The target was holo-[acyl-carrier-protein] synthase from Clostridium botulinum: MIKGIGTDIVEIERIKKAIESNPNFINRFFTEKEIEYFKLRKFNANTISGNFAAKEAVSKALGSGFRGFGLMDIEVLRDELGKPIVNLSDKLYKMFNLDNYNIFISISHSNTDAIAYAIIEVI

The starting design was a 93-residue minibinder: DEARARELLAAVVRFIRKYIRDPEFAEELAGAVRERGRTEPLEDVLAMVLDELFVARLKTGPDDPEERRRRAGFNAELNRDPAYAEVRRRYRQ

Here is the predicted structure of the unmutated complex.
Amino acid sequence: MIKGIGTDIVEIERIKKAIESNPNFINRFFTEKEIEYFKLRKFNANTISGNFAAKEAVSKALGSGFRGFGLMDIEVLRDELGKPIVNLSDKLYKMFNLDNYNIFISISHSNTDAIAYAIIEVI
Amino acid sequence: DEARARELLAAVVRFIRKYIRDPEFAEELAGAVRERGRTEPLEDVLAMVLDELFVARLKTGPDDPEERRRRAGFNAELNRDPAYAEVRRRYRQ
Repeated sequence: MIKGIGTDIVEIERIKKAIESNPNFINRFFTEKEIEYFKLRKFNANTISGNFAAKEAVSKALGSGFRGFGLMDIEVLRDELGKPIVNLSDKLYKMFNLDNYNIFISISHSNTDAIAYAIIEVI
Repeated sequence: DEARARELLAAVVRFIRKYIRDPEFAEELAGAVRERGRTEPLEDVLAMVLDELFVARLKTGPDDPEERRRRAGFNAELNRDPAYAEVRRRYRQ
């Protein structure tokens, strides 16, 4: 049973400008594991923008316009096949009682925008 | 101390309602400040406010001069309180 759906779109150029203008942008919104992944991708703006949009999509799928948690509480990585996977902080599991839910995401981008889609289902 | 922290959080809520143009976003952020302010350290709540304002600016862009002026006014009024100024200084580092 689907419990929530979220989507988000972000302009890649705005992410580029955020990185250039704010040295701590990456460290404020992304986990150490996400940063290690970005290093492997040479901090490609598409990848960073996709992860940012995915965090926003998951936040929306949790059913809050404003969420009471940070984007660092949502970690977006890749499995061996390159598929996005989501890890949540213990705080989010407690806040939303997520032990009985699965979260799936999909990320796409064009030359100008990154979009992400999140689905939360009952296990 | 707790009394001062509560006064600063109340001031932050008042300024969110006054200076943020989108009333739905303003009320949601103000609600989050009140809720998290009951259980979380002041510094964490202020950092959340700064993060959410930054994310909102990312979505509207740096070419919105009215939003820039409103944010500057908001920050200028709150920076007179040493606790808020300290969080902003640490946040920008």

The site combined hydrophobic target residues, including helical Phe25, Phe29 and Phe52 and loop residue Phe66, with polar ones such as Asp8, Arg14, Asn22 and Arg28. None of the binders was made or assayed, and all structures and outcomes were computed.

## Mutant 1: p.Leu58His

Carrying p.Leu58His, the modelled complex appeared far less stable than that of the starting design, the initial running best. Leu58, in binder helix 3, had packed against target Arg14 and Phe52. The mutant could not be placed reliably, but a polar imidazole probably replaced that aliphatic contact poorly.

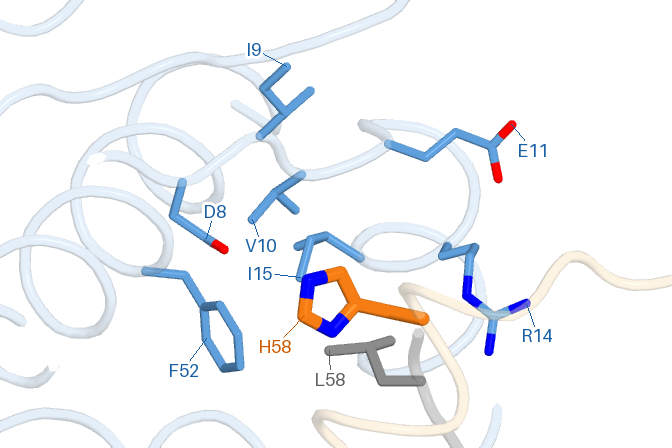
The p.Leu58His mutation near target Arg14 and Phe52, with the old side chain gray, the new one orange and target residues blue. Only one of the repeated predictions is pictured each time, with dashes for its possible hydrogen bonds; only those that persist from model to model count as bonds in the text.

## Mutant 2: p.Met48His and p.Thr60His

Evaluation of p.Met48His with p.Thr60His suggested poorer predicted binding. Met48 in binder helix 3 had only grazed target Phe66, while binder loop residue Thr60 had formed a backbone hydrogen bond to target Arg14. No dependable pose emerged, and neither histidine could be blamed individually.

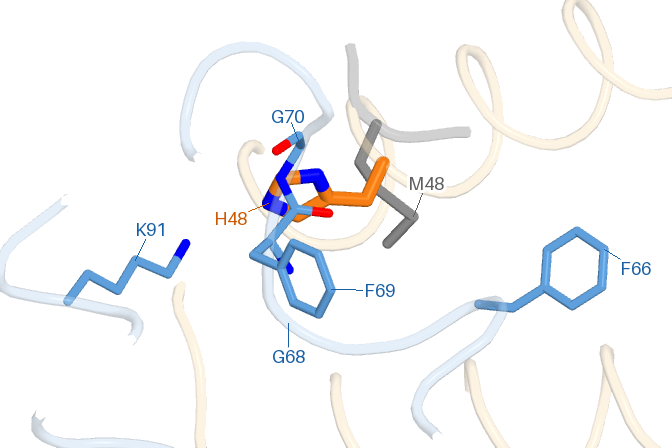
The p.Met48His mutation beside target Phe66, Gly68 and Phe69.

## Mutant 3: p.Arg36Gln

Against the running best, p.Arg36Gln was predicted to be worse. Arg36, in binder helix 2, had rested on target Gly68, near the like charge of target Lys91. Removing that repulsion might have been expected to help, and with the new pose uncertain, the contacts left the loss unexplained.

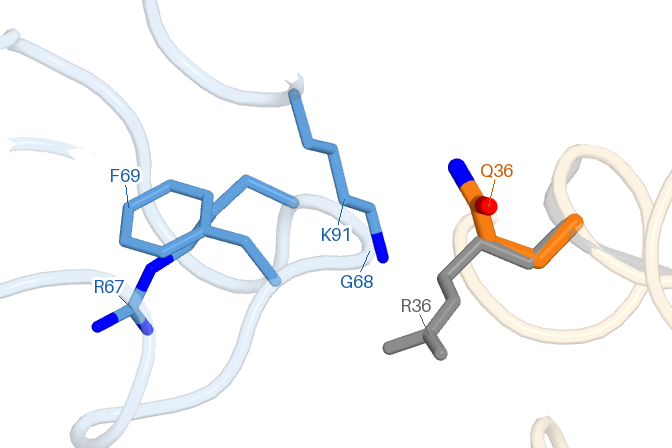
The p.Arg36Gln mutation with target Gly68 and Lys91.

## Mutant 4: p.Leu58Glu

For predicted binding, p.Leu58Glu was severely detrimental. Glutamate could in principle have paired with target Arg14, but no credible pose supported this. The cost of stripping water from a carboxylate beside target Phe52, where leucine had packed, probably outweighed any attraction.

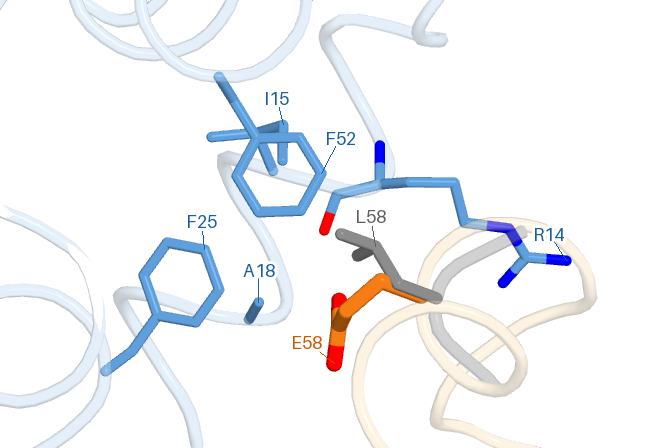
The p.Leu58Glu mutation among target Arg14, Ile15, Phe25 and Phe52.

## Mutant 5: p.Leu58Asp

The modelled interface after p.Leu58Asp was plausibly much less stable, and its geometry was unresolved. Short, charged aspartate offered little to replace leucine's packing on target Arg14 and Phe52. Together with histidine and glutamate, it implied that binder position 58 needed a hydrophobic side chain.

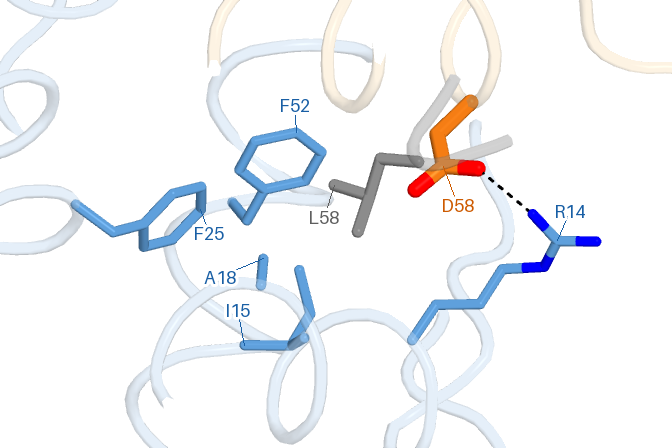
The p.Leu58Asp mutation among target Arg14, Ile15, Phe25 and Phe52.

## Mutant 6: p.Leu29Tyr

When p.Leu29Tyr was introduced into the running best, predicted binding weakened. Leu29, in binder helix 2, had lain against target Phe66. Although aromatic rings can stack, tyrosine may have been too bulky or polar here; the model was too uncertain to tell.

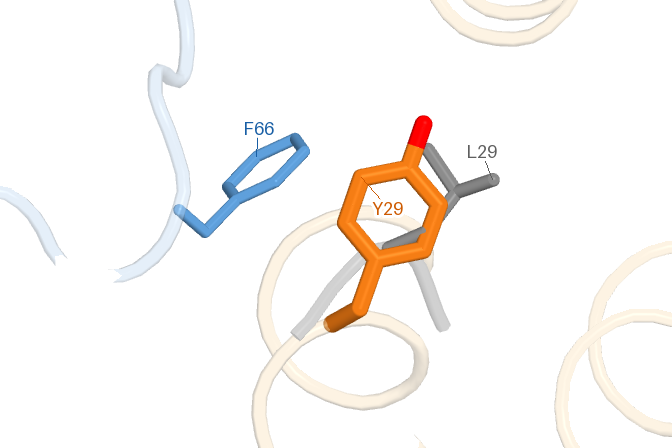
The p.Leu29Tyr mutation beside target Phe66.

## Mutant 7: p.Arg36Pro and p.Tyr91Phe

With p.Arg36Pro and p.Tyr91Phe, the computed complex appeared far less stable and lacked a trustworthy pose. Binder Arg36 had touched target Gly68, and Tyr91 in binder helix 5 had both packed against and hydrogen-bonded to target Arg28. Proline may have distorted helix 2, and phenylalanine lacked the tyrosine hydroxyl, but their effects were not separated.

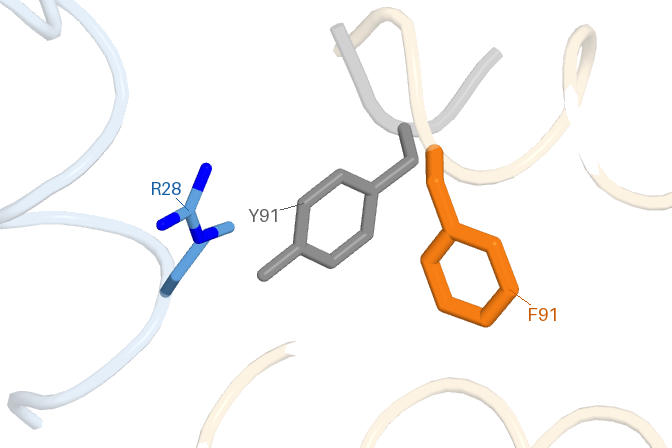
The p.Tyr91Phe mutation near target Arg28, with the mutant laid onto the earlier design's pose.

## Mutant 8: p.Leu29Asp

Modelling p.Leu29Asp suggested much poorer binding, with no reliable placement of the binder. A carboxylate replaced the leucine that had covered target Phe66. Since tyrosine had also lost ground, that ring seemed to prefer a nonpolar partner of moderate size.

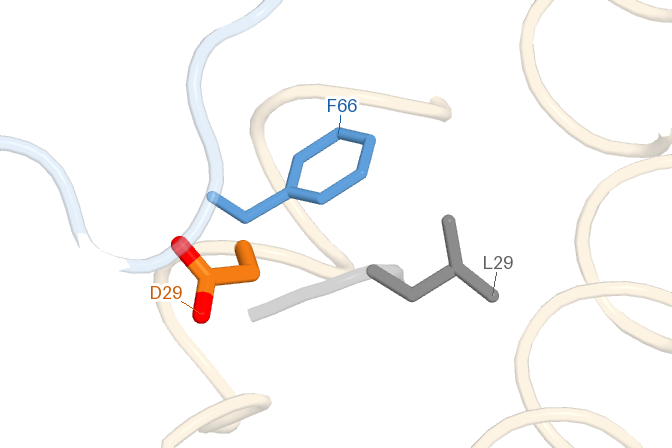
The p.Leu29Asp mutation near target Phe66, superposed on the earlier design's pose.

## Mutant 9: p.Phe54Arg

Relative to the running best, p.Phe54Arg was computed to be worse. Phe54, in binder helix 3, had contacted target Ala18, Asn22, Phe25 and Phe29. Arginine's contacts could not be established, but its charge was probably ill suited to this largely nonpolar surface.

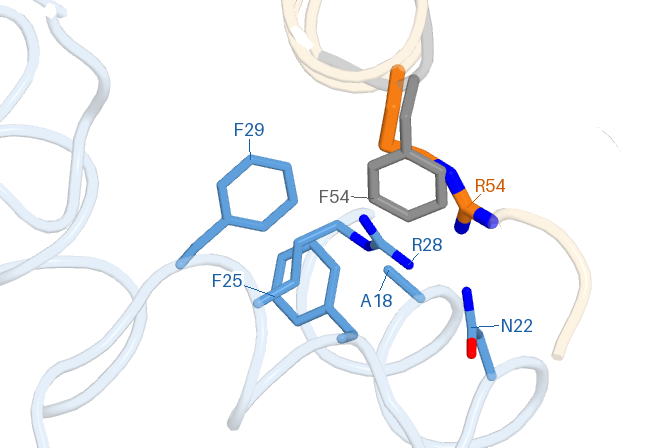
The p.Phe54Arg mutation with target Phe25, Arg28 and Phe29.

## Mutant 10: p.Met48Ile and p.Lys59Phe

For predicted binding, p.Met48Ile with p.Lys59Phe was strongly detrimental. Binder Met48 had scarcely reached target Phe66, whereas Lys59, also in helix 3, had formed a salt bridge with target Asp8. Losing that bridge was a plausible cause, though the pose was undetermined and isoleucine may have contributed.

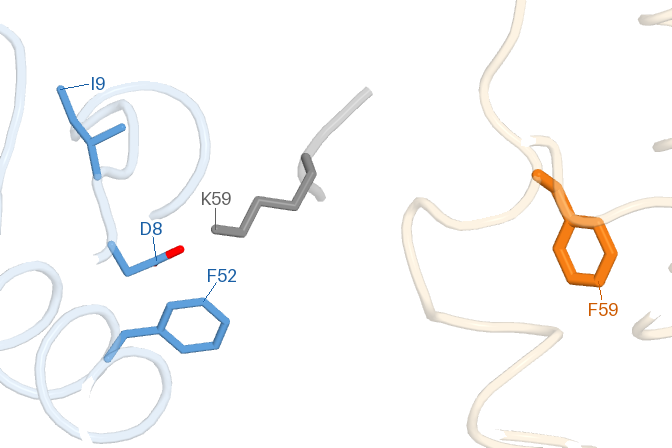
The p.Lys59Phe mutation near target Asp8, Ile9 and Phe52, superposed on the earlier design's pose.

## Mutant 11: p.Phe54Gln and p.Val55Ile

After p.Phe54Gln and p.Val55Ile, the modelled interface was plausibly more stable, and this mutant replaced the starting design as the running best. In binder helix 3, Gln54 kept the packing on target Phe25 and Phe29 but not on Ala18 and Asn22. Binder Ile55 retained valine's contacts with target Phe29 and Phe52 and also reached Leu71.

Elsewhere, binder Tyr91 gained a backbone hydrogen bond to target Asn24, and binder Arg36 left target Gly68. Isoleucine's extra carbon may have filled hydrophobic space, and neutral glutamine may have been easier to accommodate than arginine, but neither mutation was examined alone.

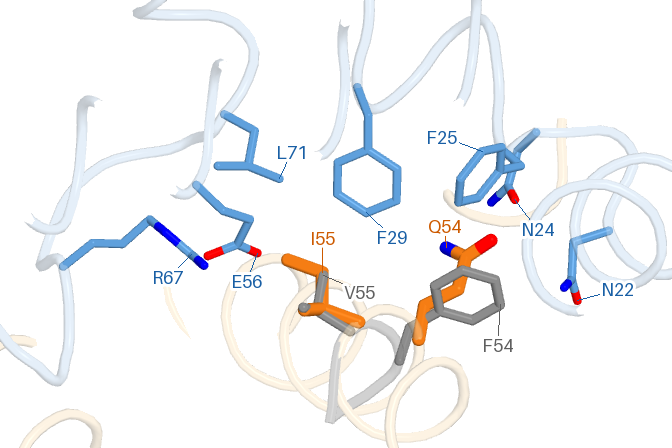
The p.Phe54Gln and p.Val55Ile mutations with target Asn22, Phe25, Phe29 and Leu71.

## Mutant 12: p.Ala47Leu and p.Arg92Tyr

When p.Ala47Leu and p.Arg92Tyr were added, predicted binding improved greatly, and both were carried forward. Position 47 in binder helix 3 only brushed target Arg28 before and after. In helix 5, Arg92 had skimmed target Pre-existing loop and helix residues Pro23 and Asn24, whereas Tyr92 packed against target Asn22.

Binder Arg90 also gained a backbone hydrogen bond to target Asn24, and binder Tyr91 settled against target Asn22. This suggested a better seated helix 5, although the gain belonged to the pair.

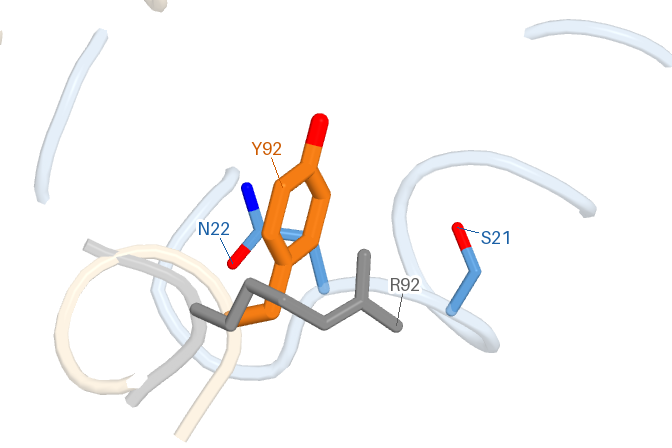
The p.Arg92Tyr mutation near target Ser21 and Asn22, with the old binder laid onto the new pose.

## Mutant 13: p.Asp63Gln

Carrying p.Asp63Gln, the modelled complex appeared about as stable as the running best. Binder loop residue Asp63 had no persistent target contact, and glutamine only just reached target Arg14. The position seemed peripheral, and aspartate was retained.

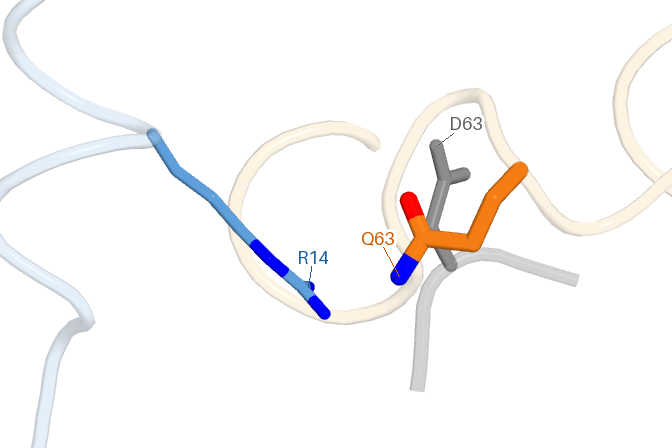
The p.Asp63Gln mutation near target Arg14.

## Mutant 14: p.Ala32Ser and p.Lys59Arg

Evaluation of p.Ala32Ser with p.Lys59Arg suggested essentially unchanged predicted binding, and neither was kept. In binder helix 2, serine lay against target Phe66 as alanine had. In the running best, binder Lys59 made a backbone hydrogen bond to target Arg14 and a salt bridge with target Glu56, near the like charge of target Lys60. Arginine lost both bonds and sat near target Lys60 and Arg67, so the contacts did not explain the neutral result.

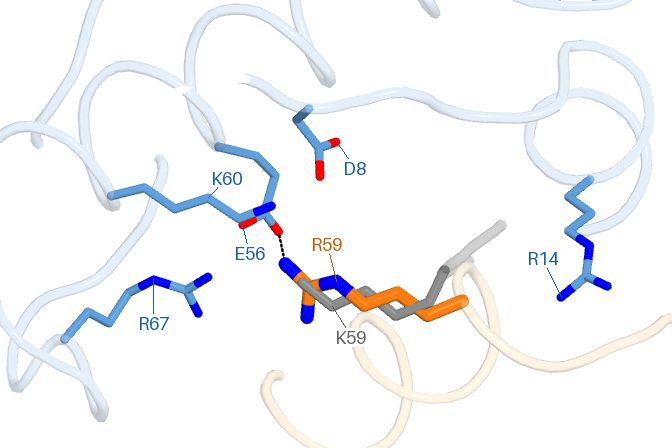
The p.Lys59Arg mutation among target Asp8, Arg14, Glu56, Lys60 and Arg67.

## Mutant 15: p.Tyr92Asn

Compared with the running best, p.Tyr92Asn was predicted to be worse, so tyrosine stayed. Its packing on target Asn22 gave way to glancing contacts with target Asn22, Pro23 and Asn24, and binder Gln54 lost a hydrogen bond it had by then formed to Asn22. This single mutation supported a role for the broad aromatic ring.

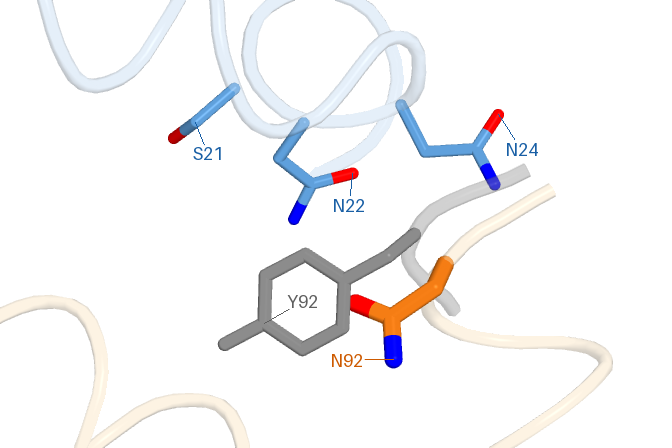
The p.Tyr92Asn mutation beside target Ser21, Asn22 and Asn24.

## Mutant 16: p.Gly61Asp

For predicted binding, p.Gly61Asp was beneficial, and it joined the running best. Binder loop residue Gly61 had made a backbone hydrogen bond to target Arg14, which aspartate merely grazed, but binder Lys59 regained its salt bridge with target Asp8. The benefit may therefore have been indirect, through a change in the loop's shape or flexibility.

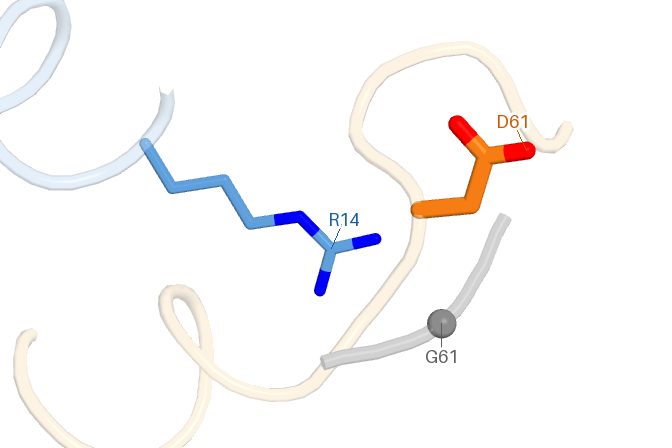
The p.Gly61Asp mutation near target Arg14, with the old binder laid onto the new pose.

## Mutant 17: p.Arg68Ala

The modelled interface after p.Arg68Ala was plausibly as stable as before, and the mutation was not adopted. Neither side chain at this position in binder helix 4 engaged the target consistently. Binder Gln93 gained a backbone hydrogen bond to target Asn24 without evident benefit.

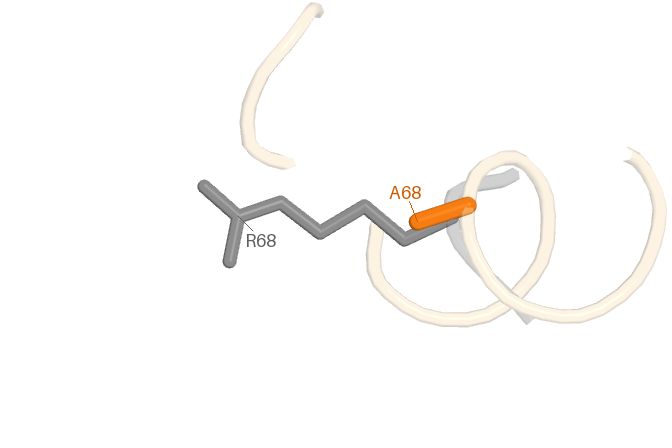
The p.Arg68Ala mutation, with no target residue near enough to be drawn.

## The resulting design

The best design overall was mutant 16, which carried p.Ala47Leu, p.Phe54Gln, p.Val55Ile, p.Gly61Asp and p.Arg92Tyr. It had a confidently modelled interface and was predicted to bind far better than the start.

Its sequence was: DEARARELLAAVVRFIRKYIRDPEFAEELAGAVRERGRTEPLEDVLLMVLDELQIARLKTDPDDPEERRRRAGFNAELNRDPAYAEVRRRYYQ

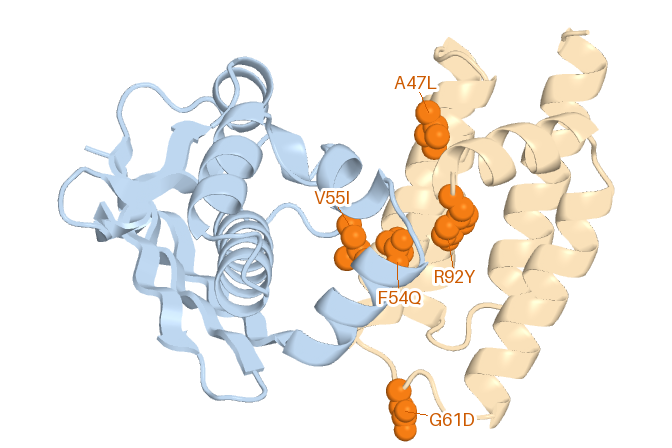
The final complex, with the target pale blue, the binder pale orange and side chains differing from the start as orange spheres.

The predictions favored an aliphatic center on binder helix 3, with Leu58 against target Arg14, Ile15, Phe25 and Phe52, and Ile55 against target Phe29, Phe52 and Leu71. Alongside Ile55, neutral Gln54 could pack on target Phe25 and Phe29 while bonding to Asn22. Complementary charges surrounded this center: binder Asp51, Glu52 and Lys59 paired with target Arg28, Arg67 and Asp8, respectively, although the first two were never varied.

On the flanks, the models favored binder Leu29, with Glu28 and Ala32, over target Phe66, and binder Tyr91 and Tyr92 against target Asn22. They also preferred aspartate to glycine at binder position 61, and featured backbone hydrogen bonds to target Arg14 and Asn24. In the binder, they argued against polar or charged residues at 58, tyrosine or aspartate at 29, arginine at 54, glutamine at 36 and asparagine at 92. Proline at 36, phenylalanine at 59 or 91, and the replacements at 48 and 60 warranted caution, having appeared only in unfavorable pairs.